Researcher: The target is a VapC family toxin of a type II toxin-antitoxin system from Cyanophyceae.

Target sequence: MCNQFKNDLLSEYQVVEITVHIINSAMALAEIRGLRGYDAVQLAAACTINALCITNGLPPMNFASADNELNAAAASEGLMIENPNQYP

Starting minibinder sequence: MSLLDILKSGRIIVAVASDEEQEEAVRRLVRHLEASEDVDIIKLEPLDDDGEPGLMVVLRARPQ

The predicted pose of the binder on its target:
Amino acid sequence: MCNQFKNDLLSEYQVVEITVHIINSAMALAEIRGLRGYDAVQLAAACTINALCITNGLPPMNFASADNELNAAAASEGLMIENPNQYP
Amino acid sequence: MSLLDILKSGRIIVAVASDEEQEEAVRRLVRHLEASEDVDIIKLEPLDDDGEPGLMVVLRARPQ
């Protein structure tokens, strides 16, 4: 359990502590996008963070992953994509 | 536009990895950004960890 991470996030941004919501979103993403459950959870968490940013008047986030299939799914969800392999 | 430029514009970056090769790519990127001293880094492991270790890193510009 990452209580320290949740506390750090609370000091700067809206809380991303909606575990049930993230799990439900991950199951939908896994079914719709054909993602492994692990990838689906990561994408669902990222989408939740992005929605919190927008809802609170902050700029949208960027999603960074070296997985081309996951990045395509993230782009389909409306996320801006970065690939770490394109940086030294 | 570099990732540092993205962070300095006020955006956050959520970086994820689901295997060792992807983790190495993310760690390399994080190490490069940490050297700038302008970046705060938060690490998050995925909630559904069914025997596959994962990495989620949340990055933001350090407040001044």

Modeller: Every structure and binding outcome here comes from prediction rather than measurement.

Researcher: Take binder mutations p.Ile13Leu, p.Val14Ala, p.Glu52Gln and p.Arg60Gln. Val14 rests against target Ala46, Ile49 and Met61 and pairs its backbone with Asn62 and Ala64. Glu52 forms a salt bridge with target Arg36, while Ile13 and Arg60 make glancing contacts. Does this design enhance binding?

Modeller: No, it reduces predicted binding, so the starting design remains the template. No reliable pose emerges. Alanine may leave Val14's hydrophobic site underfilled, but any of the mutations could contribute.

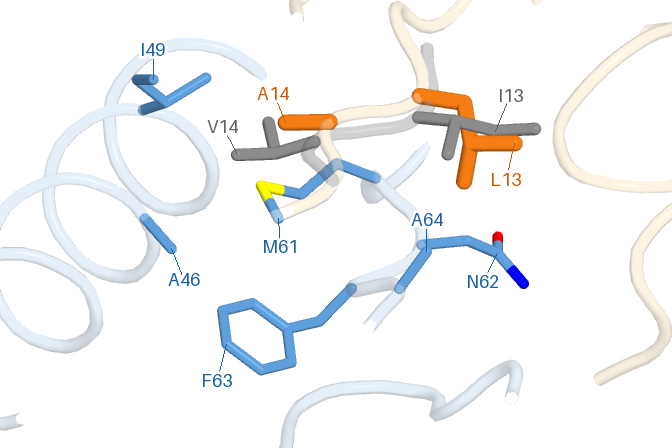
Binder p.Val14Ala and p.Ile13Leu are overlaid on the template's pose near target Ala46, Ile49 and Met61, with old side chains gray, new ones orange and target residues blue. Dashes in these pictures mark polar contacts in a single prediction; only those that persist from model to model count as bonds in the text.

Researcher: The backbone of binder Ala17 hydrogen-bonds to target Gln42. Does p.Ala17Gly bring stronger binding?

Modeller: No, predicted binding weakens, and the binder's placement becomes uncertain. Glycine can make the same backbone bond, so its extra flexibility may be the problem, loosening the strand that meets the target.

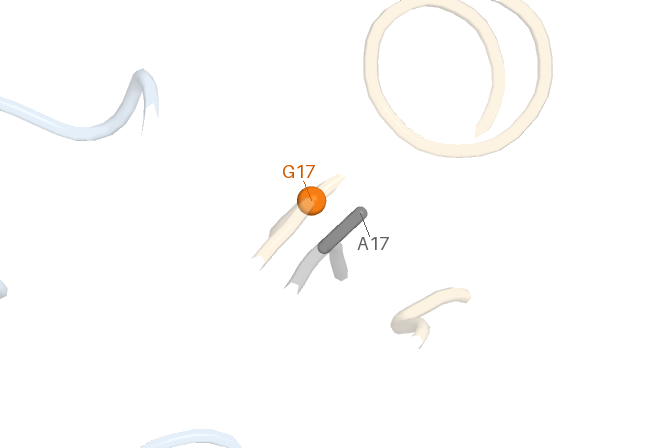
Binder p.Ala17Gly is overlaid on the template's pose, with no target residue close enough to draw.

Researcher: Consider p.Arg11Glu, p.Asp48Leu, p.Gly54Arg and p.Val58Glu. Binder Arg11 hydrogen-bonds to the target's Pro60 backbone; the others brush target Tyr38, Gln42 and Ile49, respectively. Is this a poorer binder?

Modeller: Yes, it is predicted to be poorer, with no dependable pose. Placing a charge beside the target's hydrophobic Ile49 is one plausible cost among several.

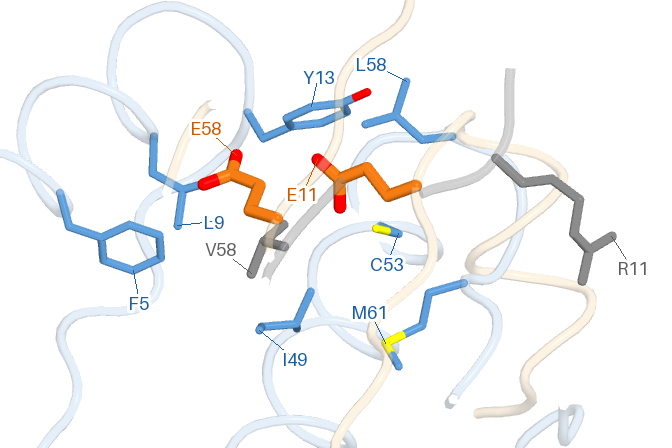
Binder p.Arg11Glu and p.Val58Glu are overlaid on the template's pose near target Ile49, Cys53 and Met61.

Researcher: What about p.Ile13Gln with p.Ala17Gly? Binder Ile13 grazes target Asn62 and Ala64, and Ala17 has that bond to target Gln42. Worth it?

Modeller: Probably not; binding is predicted to fall, and the contacts are uncertain. The glycine is already unfavorable alone, so this says little about the glutamine.

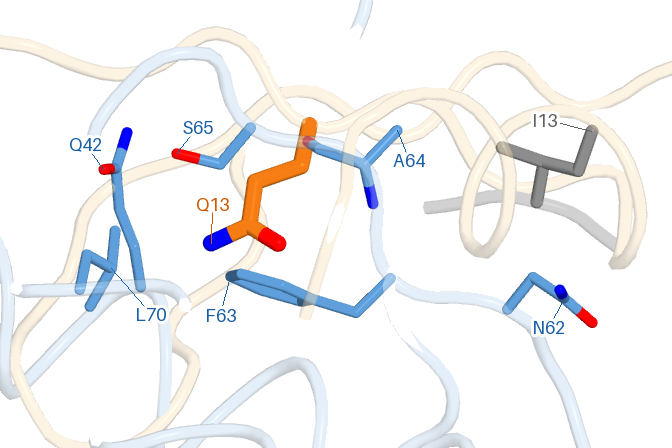
Binder p.Ile13Gln is overlaid on the template's pose near target Asn62, Phe63 and Ala64.

Researcher: Binder Gly10, in a loop, skims target Pro59, while Ile42, in the second strand, has no lasting target contact. What is the net effect of p.Gly10Phe with p.Ile42Asp?

Modeller: A net loss in predicted binding, without a convincing pose. The loop may need glycine's flexibility, and aspartate generally suits strands poorly, so the binder's own fold could suffer.

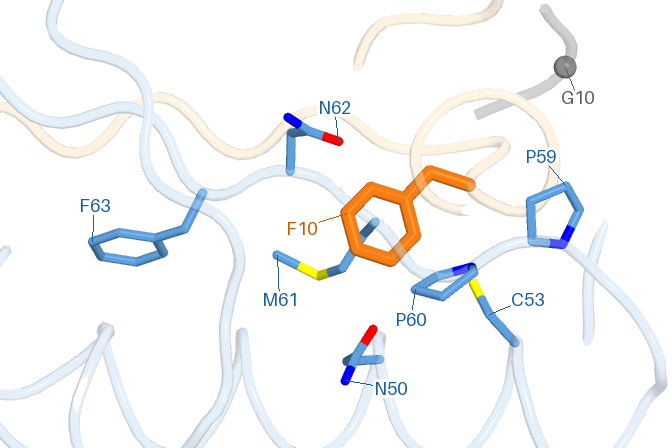
Binder p.Gly10Phe is overlaid on the template's pose near target Pro59, Pro60 and Met61.

Researcher: Binder Ala15 lightly touches target Ala64, and Glu52 pairs with target Arg36. Would p.Ala15Leu with p.Glu52Gln bind any differently?

Modeller: Yes, more weakly in the prediction, which cannot place it reliably. Leucine might crowd the paired strands, and glutamine lacks the charge for a salt bridge. Neither effect is isolated.

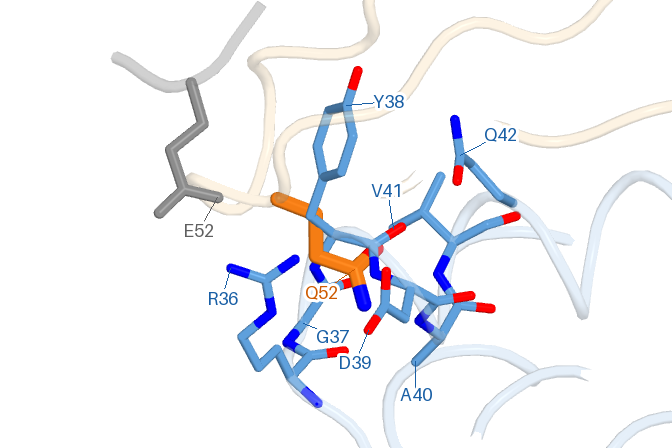
Binder p.Glu52Gln is overlaid on the template's pose near target Arg36, Tyr38 and Asp39.

Researcher: Binder Leu47 sits in a loop without persistent target contact. Does p.Leu47Ala enhance binding?

Modeller: Yes, it enhances predicted binding, and this design becomes the template. Ala47 has no persistent contact either, so its contacts do not explain the gain.

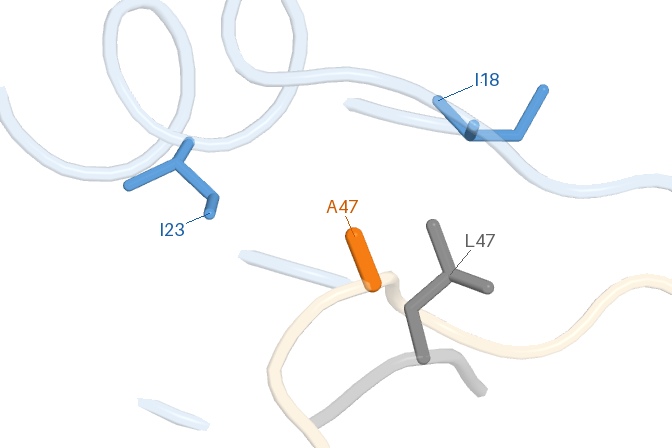
Binder p.Leu47Ala is shown near target Ile18 and Ile23, with the old binder overlaid on the new pose.

Researcher: Neither Arg31, in the binder's second helix, nor Glu45, in its second strand, steadily engages the target. Do p.Arg31Val and p.Glu45Arg bring stronger binding?

Modeller: No, modelled binding weakens. Neither replacement engages the target, but the pose shifts. Binder Leu4 leaves target Asn56, and Leu7 leaves target Leu52 and Cys53. Instead, binder Leu3 meets target Glu82 and Tyr87, and Ile6 meets target Asn62. The cause of the loss is unclear.

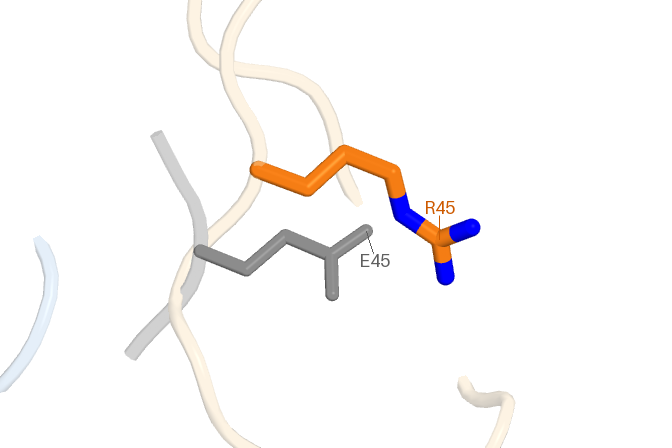
Binder p.Glu45Arg is shown with no target residue close enough to draw.

Researcher: Binder Ile12 lies against target Met61 and shares a backbone hydrogen bond with target Asn62. Is the p.Ile12Leu design a poorer binder?

Modeller: Yes, it is expected to be poorer. Leu12 keeps the backbone bond but trades target Met61 for Cys53, and the pose shifts with the same exchange of first-helix contacts. Leucine's different branching may fit less well in this particular template.

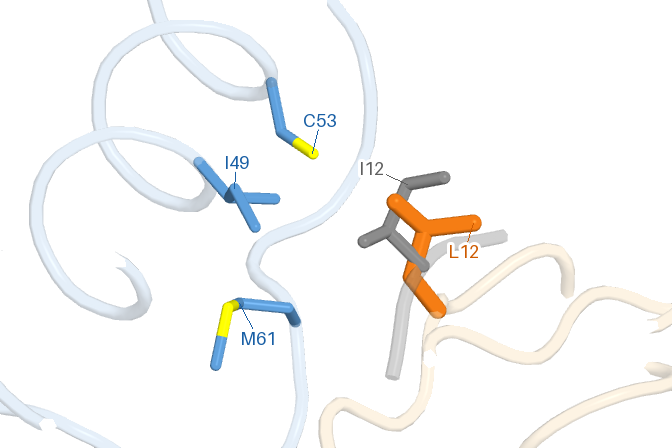
Binder p.Ile12Leu is shown with target Ile49, Cys53 and Met61.

Researcher: How about p.Ile6Val, p.Arg31Met, p.Ile42Tyr and p.Glu52Lys? In this template, binder Ile6 and Ile42 graze target Gln14, and the other two lack stable contacts. Worth it?

Modeller: Probably not; predicted binding falls, and no clear pose appears. The old contacts are too faint to explain that or single out a mutation.

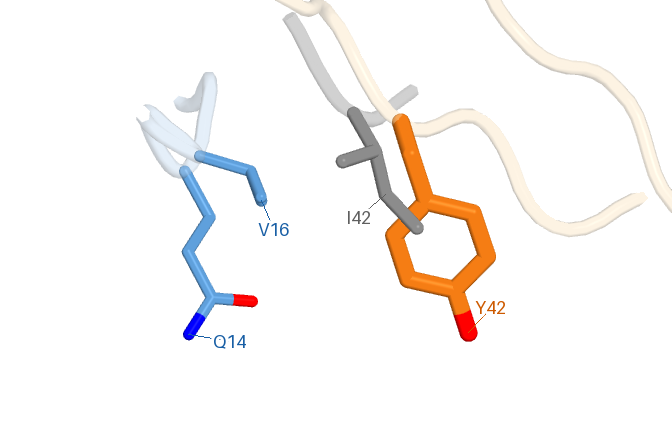
Binder p.Ile42Tyr is overlaid on the template's pose near target Gln14 and Val16.

Researcher: Binder Leu29, in the second helix, leans on target Tyr87, and Val58, in the third strand, on target Ile49. What is the net effect of p.Leu29Met with p.Val58Ile?

Modeller: A net gain in predicted binding, so both enter the template. Met29 settles against target Pro84, while Ile58 only brushes target Ile49. Flexible methionine may fit the proline ring well, though the mutations are not separated. The pose shifts with the same first-helix exchange seen in two losing designs, so that shift alone cannot explain the gain.

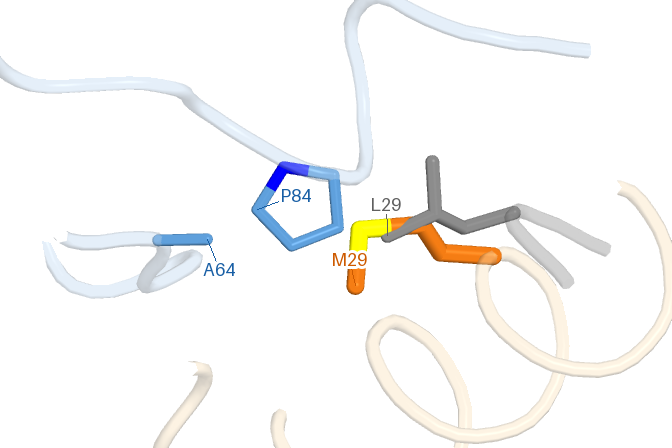
Binder p.Leu29Met is shown near target Ala64 and Pro84, with the old binder overlaid on the new pose.

Researcher: Binder His32 just reaches target Pro88, and Met56, in the third strand, rests on target Gln42. Would p.His32Asn with p.Met56Phe bind any differently?

Modeller: Yes, more strongly by prediction, and both carry forward. Phe56 spans target Gln42, Ala45 and Ile49. Asn32 hydrogen-bonds to the target backbone at Pro88, as binder Arg28 now does at Pro84. The aromatic ring probably covers the target helix more fully, though the new bonds could matter as much.

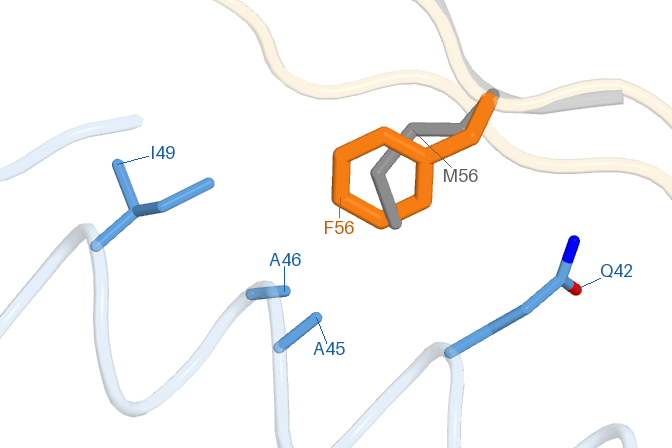
Binder p.Met56Phe is shown with target Gln42, Ala45, Ala46 and Ile49.

Researcher: Take p.Arg11His, p.Ile12Leu, p.Asp40Glu and p.Lys43Phe. Binder Arg11 lies on target Pro60 and hydrogen-bonds to its backbone and to Asn62. Ile12 has its contacts with target Met61 and Asn62, while Asp40 and Lys43 have no regular partners. Does this enhance binding?

Modeller: Yes, predicted binding improves, and all four join the template. His11 keeps the bond to target Pro60, loses the one to Asn62 and rests against Pro59. Leu12 again meets target Cys53 and keeps its backbone bond, while binder Ile58 closes onto target Ile49. Since p.Ile12Leu loses alone in an earlier template, its new surroundings may suit it better, or the other mutations may outweigh it.

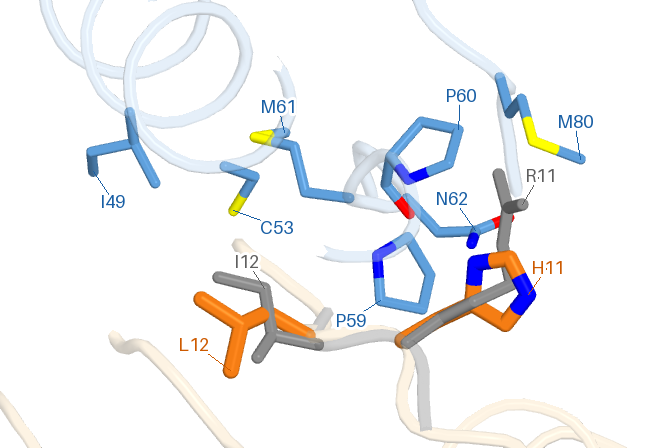
Binder p.Arg11His and p.Ile12Leu are shown with target Cys53, Pro59, Pro60, Met61 and Asn62.

Researcher: Binder Gln22 hydrogen-bonds to target Asp67, and Phe56 covers target Gln42, Ala45 and Ile49. Do p.Gln22Asp and p.Phe56Val bring stronger binding?

Modeller: No, computed binding weakens. Asp22 touches target Ala66 but puts a negative charge near Asp67. Val56 hardly reaches target Gln42, and binder Ile58 loses its packing against target Ile49. Charge repulsion and reduced hydrophobic coverage are both plausible causes.

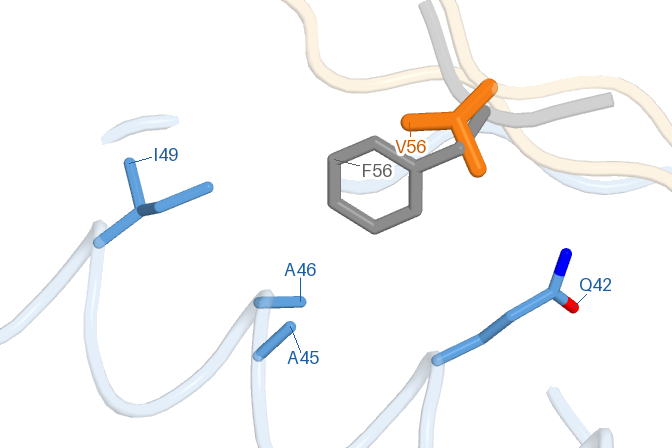
Binder p.Phe56Val is shown with target Gln42, Ala45, Ala46 and Ile49.

Researcher: Binder Leu12 contacts target Cys53 and Asn62, while Arg28 now only skims target Pro84, Asn85, Tyr87 and Pro88. Is a design with p.Leu12Met and p.Arg28Tyr a poorer binder?

Modeller: Yes, it is predicted to be far poorer. Met12 keeps the backbone bond but turns to target Phe5 and Met61, and Tyr28 holds no steady contact. Binder Val14 gains target Ala46 and Phe63, and Ile58 gains target Met61, but both let go of Ile49. The longer methionine may disturb this hydrophobic cluster, although replacing the arginine could also hurt.

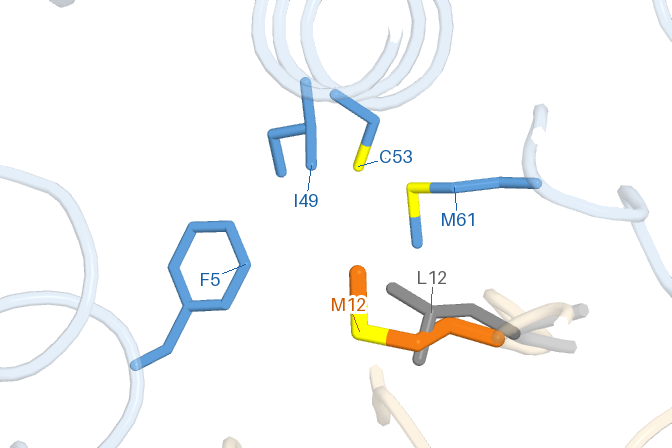
Binder p.Leu12Met is shown with target Phe5, Ile49, Cys53 and Met61.

Researcher: Binder Val14 nestles against target Ile49 and Met61, its backbone paired with Asn62 and Ala64. Binder Ser18 hydrogen-bonds to target Arg36 and Asp39 and touches Tyr38. Are p.Val14Leu and p.Ser18Tyr worth it?

Modeller: Probably not; binding is predicted to fall sharply, with no trustworthy pose. Both mutations add bulk at apparently snug sites, so either could pry the strand away.

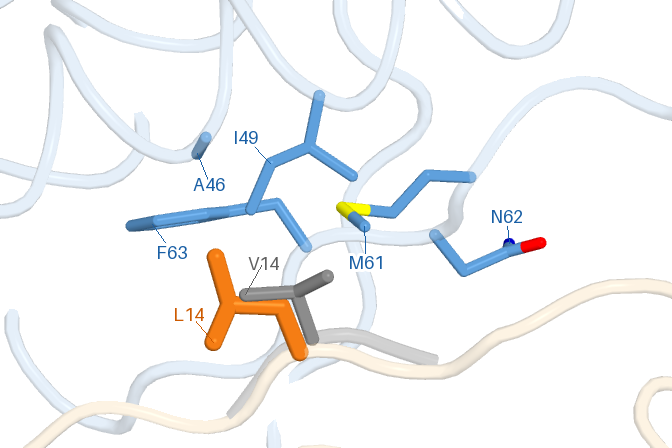
Binder p.Val14Leu is overlaid on the template's pose near target Ala46, Ile49, Met61 and Phe63.

Researcher: Which design is best overall?

Modeller: The one carrying p.Arg11His, p.Ile12Leu, p.Leu29Met, p.His32Asn, p.Asp40Glu, p.Lys43Phe, p.Leu47Ala, p.Met56Phe and p.Val58Ile. It is predicted to bind far better than the start, with a confidently modelled interface.

Final sequence: MSLLDILKSGHLIVAVASDEEQEEAVRRMVRNLEASEDVEIIFLEPADDDGEPGLFVILRARPQ

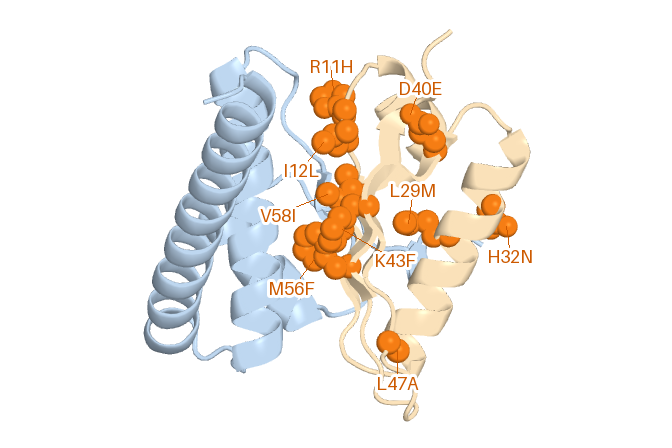
The whole final complex shows the target in pale blue and the binder in pale orange, with side chains that differ from the start as orange spheres.

Researcher: What does this target want from a binder?

Modeller: The predictions favor backbone pairing of binder residues 12, 14 and 16 with target Asn62 and Ala64, supported by hydrophobic side chains of the right size. In the binder, that means valines at 14 and 16, leucine or isoleucine at 12 depending on context, and an aromatic ring at 56 with a branched aliphatic residue at 58, both against target Ile49. Binder Leu3, Ile6, Ala25 and Met29 cover another patch around target Glu82, Pro84 and Tyr87.

Around these, they favor polar partners: binder His11 for the target's Pro60 backbone, a small Ser18 for target Arg36 and Asp39, a neutral Gln22 for target Asp67, and Asn32 for the target's Pro88 backbone.

They disfavor glycine at binder position 17. Less certainly, because these mutations come in combinations, they also disfavor resizing Val14, bulk at 18, methionine at 12, a small side chain at 56, and negative charge at 22 or 58.